Designing a nanobody against a ferredoxin subunit

An isoleucine on a β-strand, followed in sequence by a lysine and two acidic residues, offers a hydrophobic foothold beside a cluster of charges. It belongs to our target, the ferredoxin subunit of a non-heme iron oxygenase from Betaproteobacteria. All structures and binding effects discussed here are predicted, not measured.

Target sequence: MNTNWTDLMPLTDSFEGEVVRVELANKNLAIYQINGKVYCTDNQCTHGNALLSDGVIDGYEIECPFHQGRFDIRDGRVMCDPAEKALKSYPILIKEDRIWVDLN

Starting nanobody sequence: QVQLQESGGGLVQAGGSLRLSCAASGSISDFYLVGWYRQAPGKEREQVAGILRSGRTFYADSVKGRFTISRDNDTVYLQMNSLKPEDTAVYYCAAEEAWISNIPDEIDYWGQGTQVTVSS

Computed backbone of the complex, before any changes:
Amino acid sequence: MNTNWTDLMPLTDSFEGEVVRVELANKNLAIYQINGKVYCTDNQCTHGNALLSDGVIDGYEIECPFHQGRFDIRDGRVMCDPAEKALKSYPILIKEDRIWVDLN
Amino acid sequence: QVQLQESGGGLVQAGGSLRLSCAASGSISDFYLVGWYRQAPGKEREQVAGILRSGRTFYADSVKGRFTISRDNDTVYLQMNSLKPEDTAVYYCAAEEAWISNIPDEIDYWGQGTQVTVSS
């Protein structure tokens, strides 16, 4: 019930169909927007040393730029080979024209 | 707490136009989504149109090109042109204050509804 929402960025800094990188002290995050909804995962691809913010969004999937593994941006689950380990995903709140994330 | 009140419904001949208005009892200017739903007798309530805080709009396929959603501060409008008998329904103003990614999306506030009847 009680969630510690971290204020991340203005909603206007996230664009439809794009992935952006947000770096915090202990986290490197990928922020995605599809159909006016925002999702968040770790930015480091679990299969290789690549950043998902450099990858390609296709529907609700993000393709890693190095090995073409795919993940669902909504929950981080693996969608195809060669990816084998899910991304950690984080709850997102859109409220008051801002994007908030739950890092716990 | 916000209360929503629709106005502008009524009886109109096919091919005619109506403009619905929705007034809020408080500020909804920073709400994630405001919009219109409708429910015909014996059918499920369906989304007709919505406008996000960003200005992005959505329309049901059955009304595209005929209906236009707009907003002015805390008032939401639905301009309905080229009305058809199948548009007959109770129209509800709807608002969603915030969106959270890992729970089901839900409308937070509903208006009372206004009847639109399109005669052939």
């Amino acid at each position: 019930m009680n969630t510690n929402w971290t204020d991340l960025m203005p909603l206007t800094d996230s664009f439809e169909g794009e992935v952006v990188r947000v770096e915090l002290a202990n986290k490197n995050l990928a922020i995605y927007q599809i159909n006016g909804k925002v999702y968040c995962t770790d930015n480091q691809c679990t299969h290789g040393n690549a950043l998902l913010s450099d990858g390609v969004i296709d529907g609700y999937e993000i393709e890693c730029p190095f090995h073409q593994g795919r993940f669902d941006i909504r929950d981080g689950r693996v969608m195809c080979d060669p990816a084998e380990k899910a991304l950690k995903s984080y709850p997102i709140l859109i409220k008051e024209d801002r994007i908030w994330v739950d890092l716990n | 707490q916000v209360q929503l009140q629709e106005s502008g419904g009524g009886l109109v001949q096919a091919g005619g136009s109506l403009r619905l208005s929705c007034a809020a009892s408080g500020s909804i200017s920073d709400f994630y989504l405001v919009g219109w739903y409708r429910q015909a007798p014996g059918k499920e309530r369906e989304q007709v149109a919505g406008i996000l805080r960003s200005g992005r709009t959505f329309y049901a396929d059955s009304v595209k090109g005929r209906f236009t959603i707009s907003r002015d501060n805390d008032t939401v409008y639905l301009q309905m042109n080229s009305l058809k008998p199948e548009d007959t329904a109770v129209y509800y103003c709807a608002a969603e204050e915030a969106w959270i990614s890992n729970i089901p999306d839900e409308i937070d506030y509903w208006g009372q509804g206004t009847q639109v009847t399109v005669s052939s």

Numbering is sequential along each chain, not by an antibody scheme. That isoleucine is target Ile94. The binder's CDR3 runs along its strand, while CDR1 and CDR2 face nearby loops. Every mutation is in the binder, and each mutant is made from and compared with the reference, the best design so far.

1. Consider Arg56→Ile in CDR2. The predicted verdict is a greatly impaired binder. Arg56 lies against target Glu16 and forms a salt bridge with it, whereas the short, uncharged isoleucine only grazes target Gln33. Binder Asp105 gains a salt bridge to target Lys37. Losing the Glu16 pairing may matter in this background, though the contacts do not establish the cause.

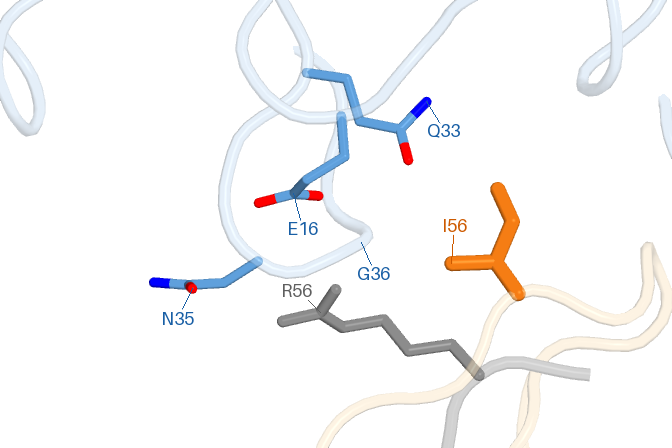
Arg56→Ile near target Glu16 and Gln33, with the old side chain gray, the new one orange and target residues blue. These views use one predicted model apiece and draw its polar contacts as dashes; the discussion ignores those that don't recur across predictions.

2. Ala98→Glu, in CDR3, is predicted to underperform the reference by a wide margin. Alanine rests on target Lys95, but glutamate hardly meets it, despite the opposite charge. Binder Trp99 gains a hydrogen bond to the target Val38 backbone, while Arg53, Arg56 and Ile100 each lose an interaction. The larger side chain probably unsettles the fit.

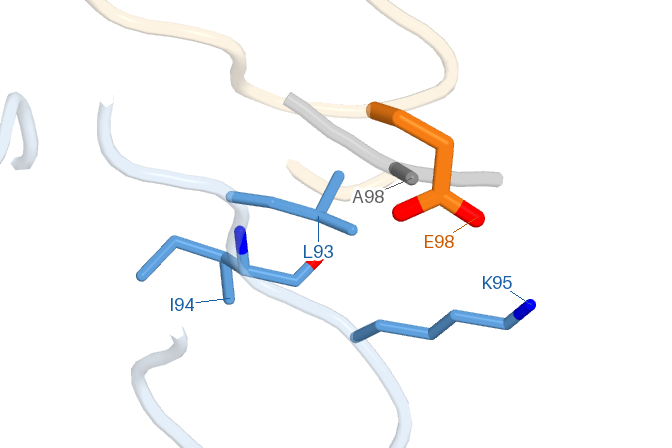
Ala98→Glu beside target Leu93, Ile94 and Lys95.

3. With Ser101→Arg, in CDR3, the complex is expected to bind far less tightly than the reference. Serine nestles against target Tyr39 and Ile92, hydrogen bonding to the Ile92 backbone through both its own backbone and its hydroxyl. The mutant has no reliable predicted arrangement. Arginine presumably cannot fit where the chains approach so closely.

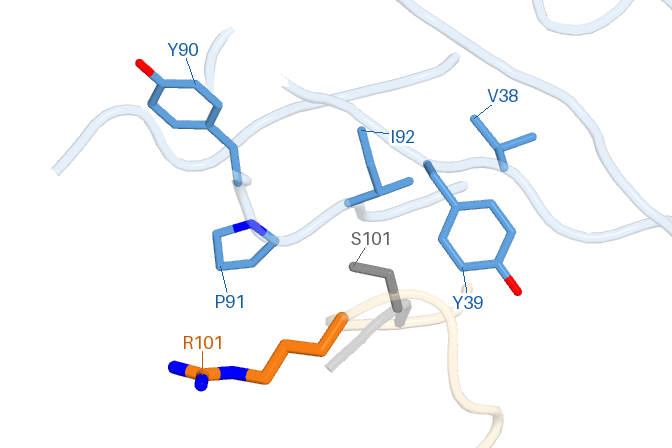
Ser101→Arg with target Tyr39, Pro91 and Ile92.

4. For Arg53→Tyr/Ile100→Trp, the computed verdict is a severely impaired binder. In the reference, CDR2's Arg53 forms a salt bridge with target Asp97, and CDR3's Ile100 sits on target Trp5 and Leu93. No dependable complex emerges for the mutant. Either aromatic ring might crowd its site, and we cannot separate their effects.

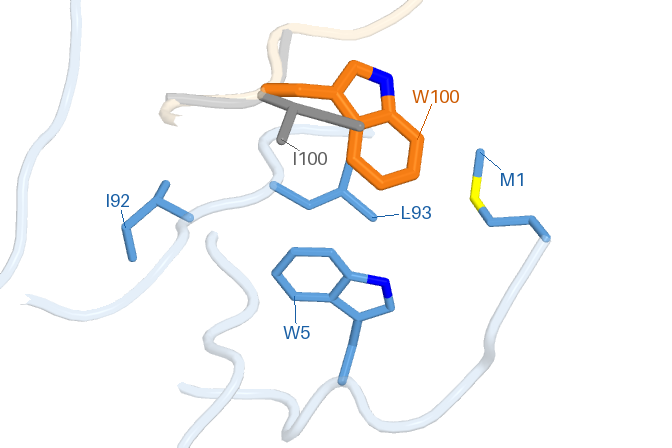
Ile100→Trp with target Trp5 and Leu93.

5. Binding of Phe58→Leu, a CDR2 mutant, is predicted to parallel that of the reference. Phenylalanine only brushes target Asn35, and leucine makes no lasting contact, as suits a peripheral position. The salt bridge from binder Arg56 to target Glu16 also disappears, suggesting that it is not essential. We keep Phe58.

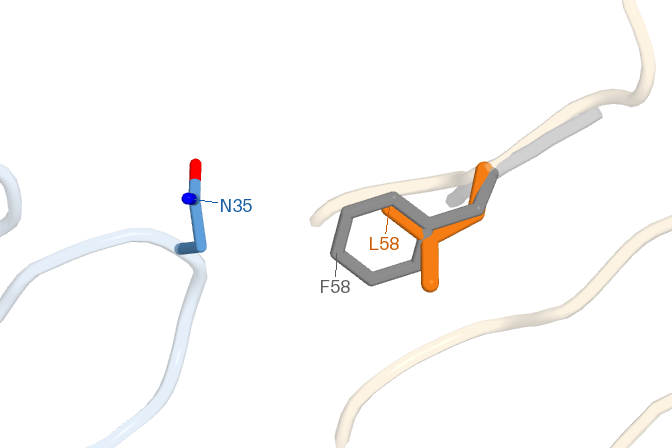
Phe58→Leu near target Asn35.

6. The Trp99→Tyr complex is modelled as binding much less tightly than the reference. This CDR3 tryptophan spreads over target Lys37, Val38, Tyr39 and Ile94, and its backbone hydrogen bonds to that of Ile94. With tyrosine, the binder's placement is uncertain. A single ring probably covers too little of this broad patch.

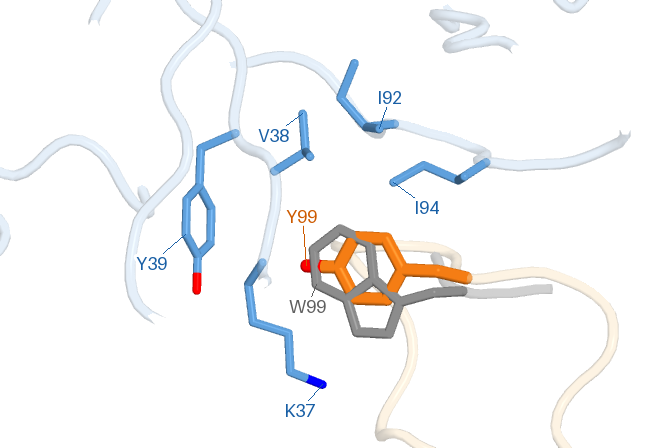
Trp99→Tyr among target Lys37, Val38, Tyr39 and Ile94.

7. Asp30→Arg/Leu52→Phe/Arg56→Lys gives, by prediction, a greatly impaired binder. In CDR1, Asp30 sits against the like-charged target Glu96, but arginine finds no steady partner. In CDR2, Phe52 extends leucine's contact with target Gly36 to Asn35. Lys56 touches target Glu16 and Asn35 without the old salt bridge, and binder Asp105 pairs with target Lys37. These mixed changes single out no culprit.

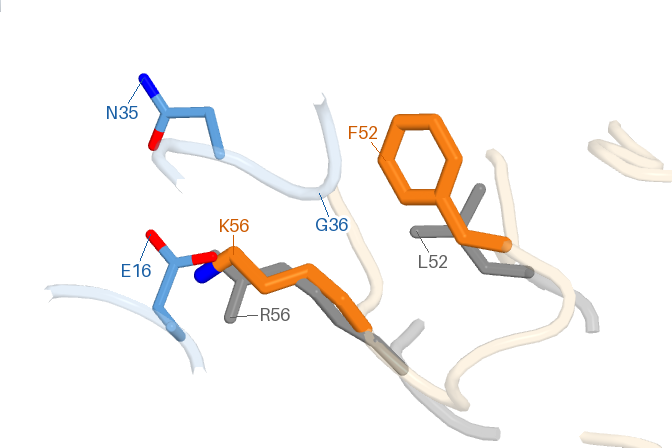
Arg56→Lys and Leu52→Phe near target Glu16, Asn35 and Gly36.

8. Asp30→Gly/Ser54→Thr/Arg56→Ile is predicted to outperform the reference. Glycine removes the negative charge beside target Glu96. In CDR2, Ser54 has no stable partner, whereas threonine, with its extra methyl, reaches target Leu11. Ile56 merely skims target Glu16, Gln33 and Gly36. Since Arg56→Ile alone fares badly, relief of repulsion, the new hydrophobic contact or both plausibly explain the gain. All three mutations enter the reference.

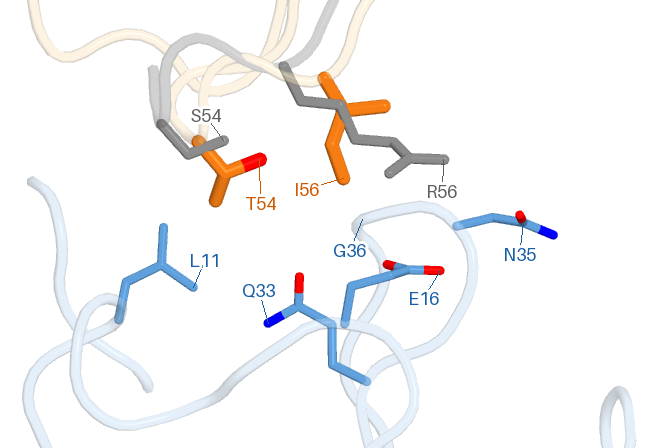
Arg56→Ile and Ser54→Thr near target Leu11, Glu16 and Gln33.

9. With Arg53→Lys/Ala98→Gly, the complex is expected to bind far less tightly than the reference. Lysine preserves the salt bridge to target Asp97 and adds contact with target Leu11. Glycine largely gives up alanine's hold on target Lys95, which binder Glu97 now touches. Removing the methyl may loosen CDR3, but this pair does not isolate that effect.

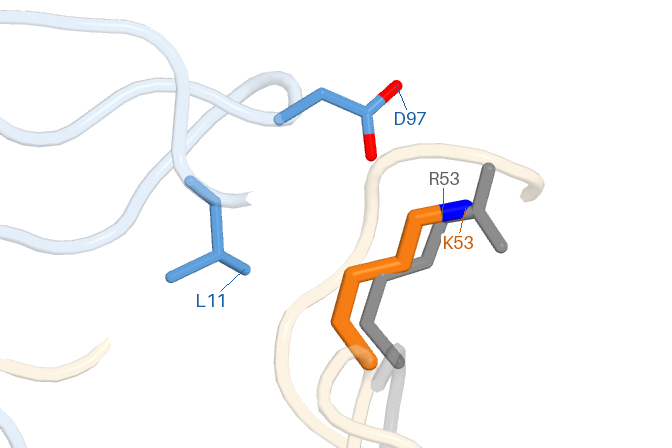
Arg53→Lys with target Leu11 and Asp97.

10. The predicted verdict on Trp99→Tyr/Ser101→Thr is a severely impaired binder, with no trustworthy position on the target. Both mutations alter residues that bond to the backbone of the target's Ile92 to Ile94 stretch. Threonine retains a hydroxyl but adds a branch. Because Tyr99 is already damaging alone, we learn little about threonine itself.

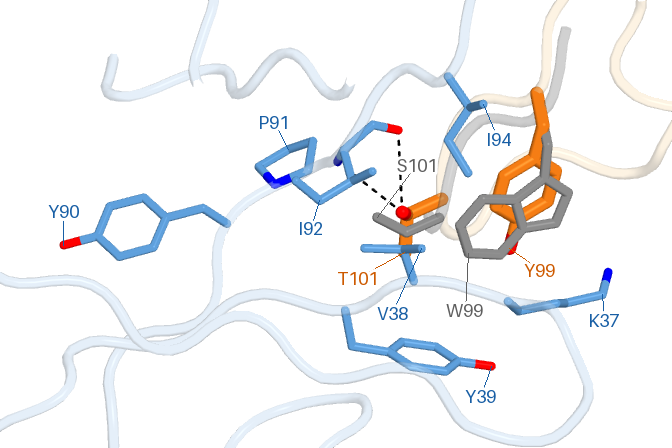
Trp99→Tyr and Ser101→Thr with target Tyr39, Ile92 and Ile94.

11. Glu97→Met/Ala98→Met/Ser101→Trp is computed to fall far short of the reference. Binder Glu97 only skirts target Ile94 and Lys95, but Ala98 and Ser101 are small residues lying directly against the target strand. The mutant's contacts cannot be assigned with confidence. Added bulk at those two positions is a reasonable suspect.

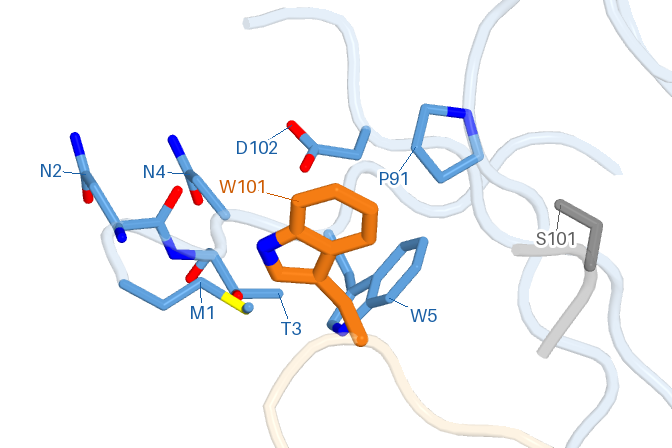
Ser101→Trp, laid onto the earlier design's pose, near target Met1, Trp5 and Pro91.

12. The Tyr32→Arg/Ala98→Leu/Ser101→Phe complex is predicted to bind much less tightly than the reference. Tyr32, in CDR1, hydrogen bonds to the target Gly36 backbone and leans on target Ile94. The mutant replaces that ring and enlarges both small CDR3 residues, and no convincing binding mode results. Any of the three could be responsible.

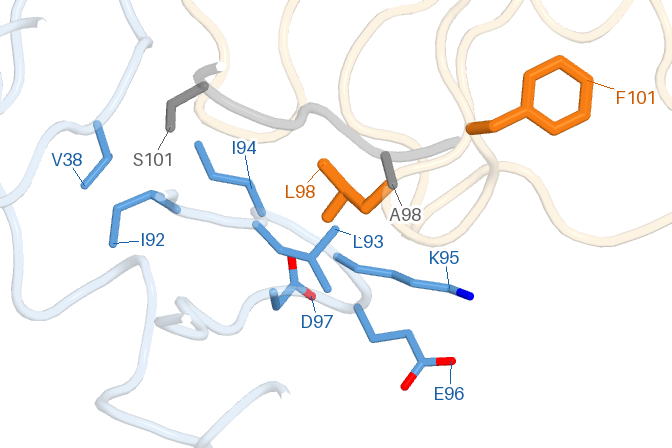
Ser101→Phe and Ala98→Leu, laid onto the earlier design's pose, near target Ile92, Ile94 and Lys95.

13. For Arg53→Ser/Trp99→Tyr, the modelled verdict is an impaired binder. Serine gives up the salt bridge to target Asp97. Tyr99 keeps its backbone bond and packing with target Ile94, but lacks tryptophan's contacts with Lys37, Val38 and Tyr39. Binder Gly30 gains a backbone bond to target Glu96, and Thr54 meets target Gly36. However, binder Tyr32 loses its hydrogen bond and Ser101 leaves target Tyr39, suggesting a shifted fit.

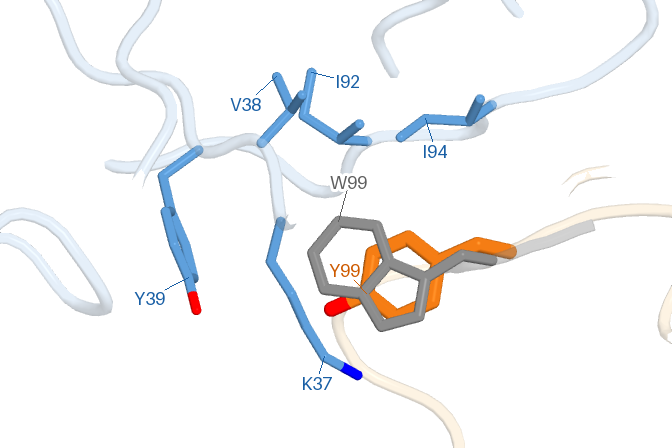
Trp99→Tyr with target Lys37, Val38, Tyr39 and Ile94.

14. Arg53→Ser alone is predicted to outperform the reference. A hydrogen bond to target Asp97 replaces the salt bridge. Exposed charge pairs often contribute little, and a short side chain costs less to immobilize, which may explain the gain. The comparison also points to Tyr99 as the liability in the previous mutant. Ser53 is carried forward.

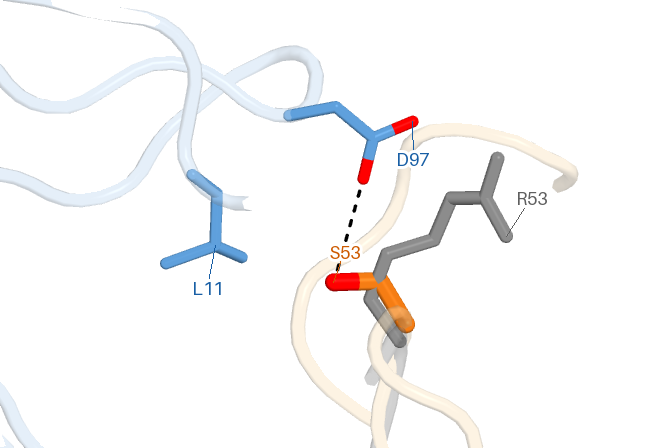
Arg53→Ser with target Leu11 and Asp97.

15. With Leu52→Met/Trp99→Ile/Ser101→Asp, the complex is expected to bind far less tightly than the reference, and its geometry is unresolved. Leu52 normally rests on target Gly36. Isoleucine lacks tryptophan's broad face, and aspartate cannot donate serine's hydrogen bond to the target Ile92 backbone. Both CDR3 changes look costly, though neither is isolated.

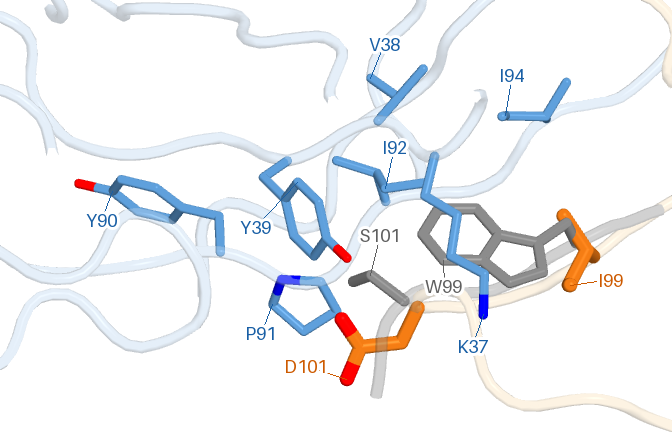
Trp99→Ile and Ser101→Asp with target Tyr39, Ile92 and Ile94.

16. Ser29→Val/Tyr32→Val/Glu97→Lys yields a greatly impaired binder in the prediction. Val32 still touches target Ile94 but has no hydroxyl for the target Gly36 backbone. Val29, in CDR1, loses serine's faint contact with target Asp97. Lys97 makes no steady contact and may be repelled by target Lys95. The missing hydrogen bond is one candidate among several.

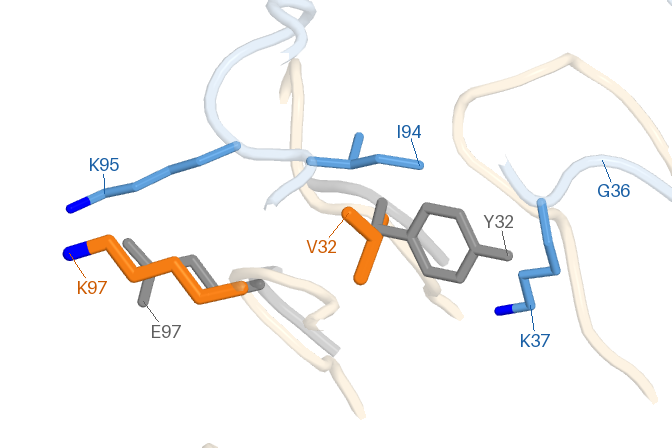
Tyr32→Val and Glu97→Lys near target Gly36, Ile94 and Lys95.

17. Tyr32→Glu is predicted to underperform the reference badly, leaving no well-defined complex. Glutamate offers neither a ring to cover target Ile94 nor a donor for the target Gly36 backbone. This single mutation supports the inference that tyrosine's combination of the two matters.

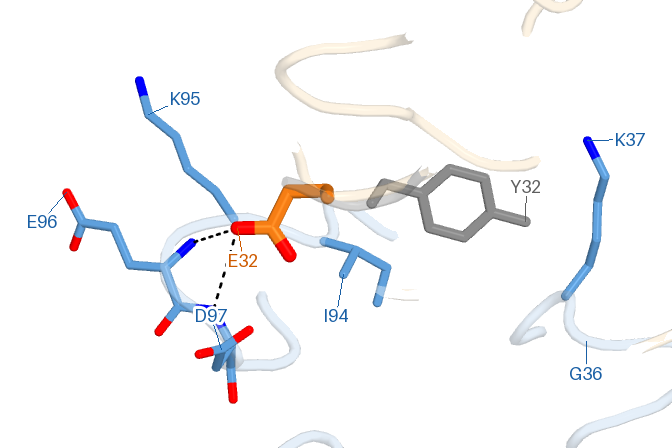
Tyr32→Glu with target Gly36, Lys37 and Ile94.

18. The Leu33→Glu/Thr54→Ile complex is computed to bind more tightly than the reference. Position 33, in CDR1, has no steady target contact before or after. Ile54 retains threonine's contact with target Leu11, while binder Asn102 comes away from target Pro91. A fully nonpolar side chain plausibly suits Leu11 better, but an indirect effect of Glu33 remains possible. Both mutations are kept.

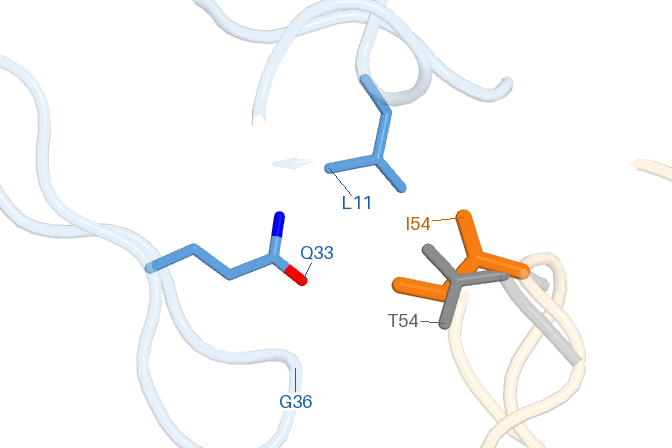
Thr54→Ile with target Leu11, Gln33 and Gly36.

Mutant 18 is the best design overall, with a confidently modelled interface and predicted binding far better than the start. Relative to the start, it carries Asp30→Gly/Leu33→Glu/Arg53→Ser/Ser54→Ile/Arg56→Ile.

Final nanobody sequence: QVQLQESGGGLVQAGGSLRLSCAASGSISGFYEVGWYRQAPGKEREQVAGILSIGITFYADSVKGRFTISRDNDTVYLQMNSLKPEDTAVYYCAAEEAWISNIPDEIDYWGQGTQVTVSS

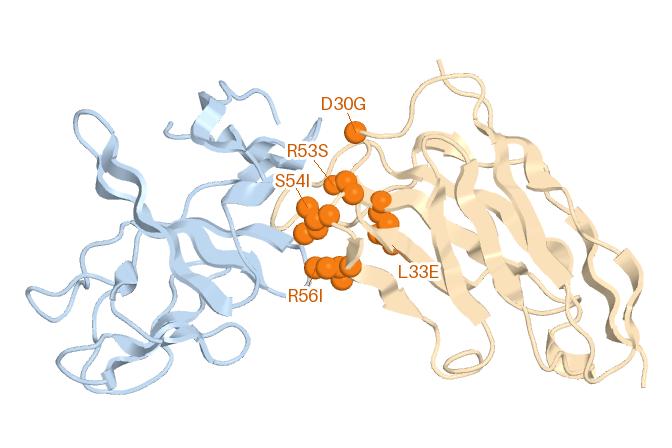
The final complex, with the target pale blue, the binder pale orange and side chains that differ from the start as orange spheres.

What does this target want? The predictions favor a CDR3 paired backbone to backbone with target Ile92 and Ile94. Binder position 99 calls for tryptophan's broad ring, flanked by a small alanine at 98 against target Lys95, isoleucine at 100 on target Trp5 and Leu93, and a compact, hydrogen-bonding serine at 101. Farther along, binder Asn102 bonds to the target Arg74 backbone and Ile103 rests on target Met1, although neither position is tested.

Around this core, the predictions favor binder Tyr32 bridging target Gly36 and Ile94, Leu52 on target Gly36, and a short polar residue at 53 for target Asp97. A hydrophobic residue at 54 for target Leu11 and no acid at 30 beside target Glu96 also look helpful, though both come from combined mutations. The changes to avoid are shrinking Trp99, replacing Tyr32, and putting bulk or charge at 98 or 101. On this site, close fit and backbone hydrogen bonds appear to count for more than salt bridges at the rim.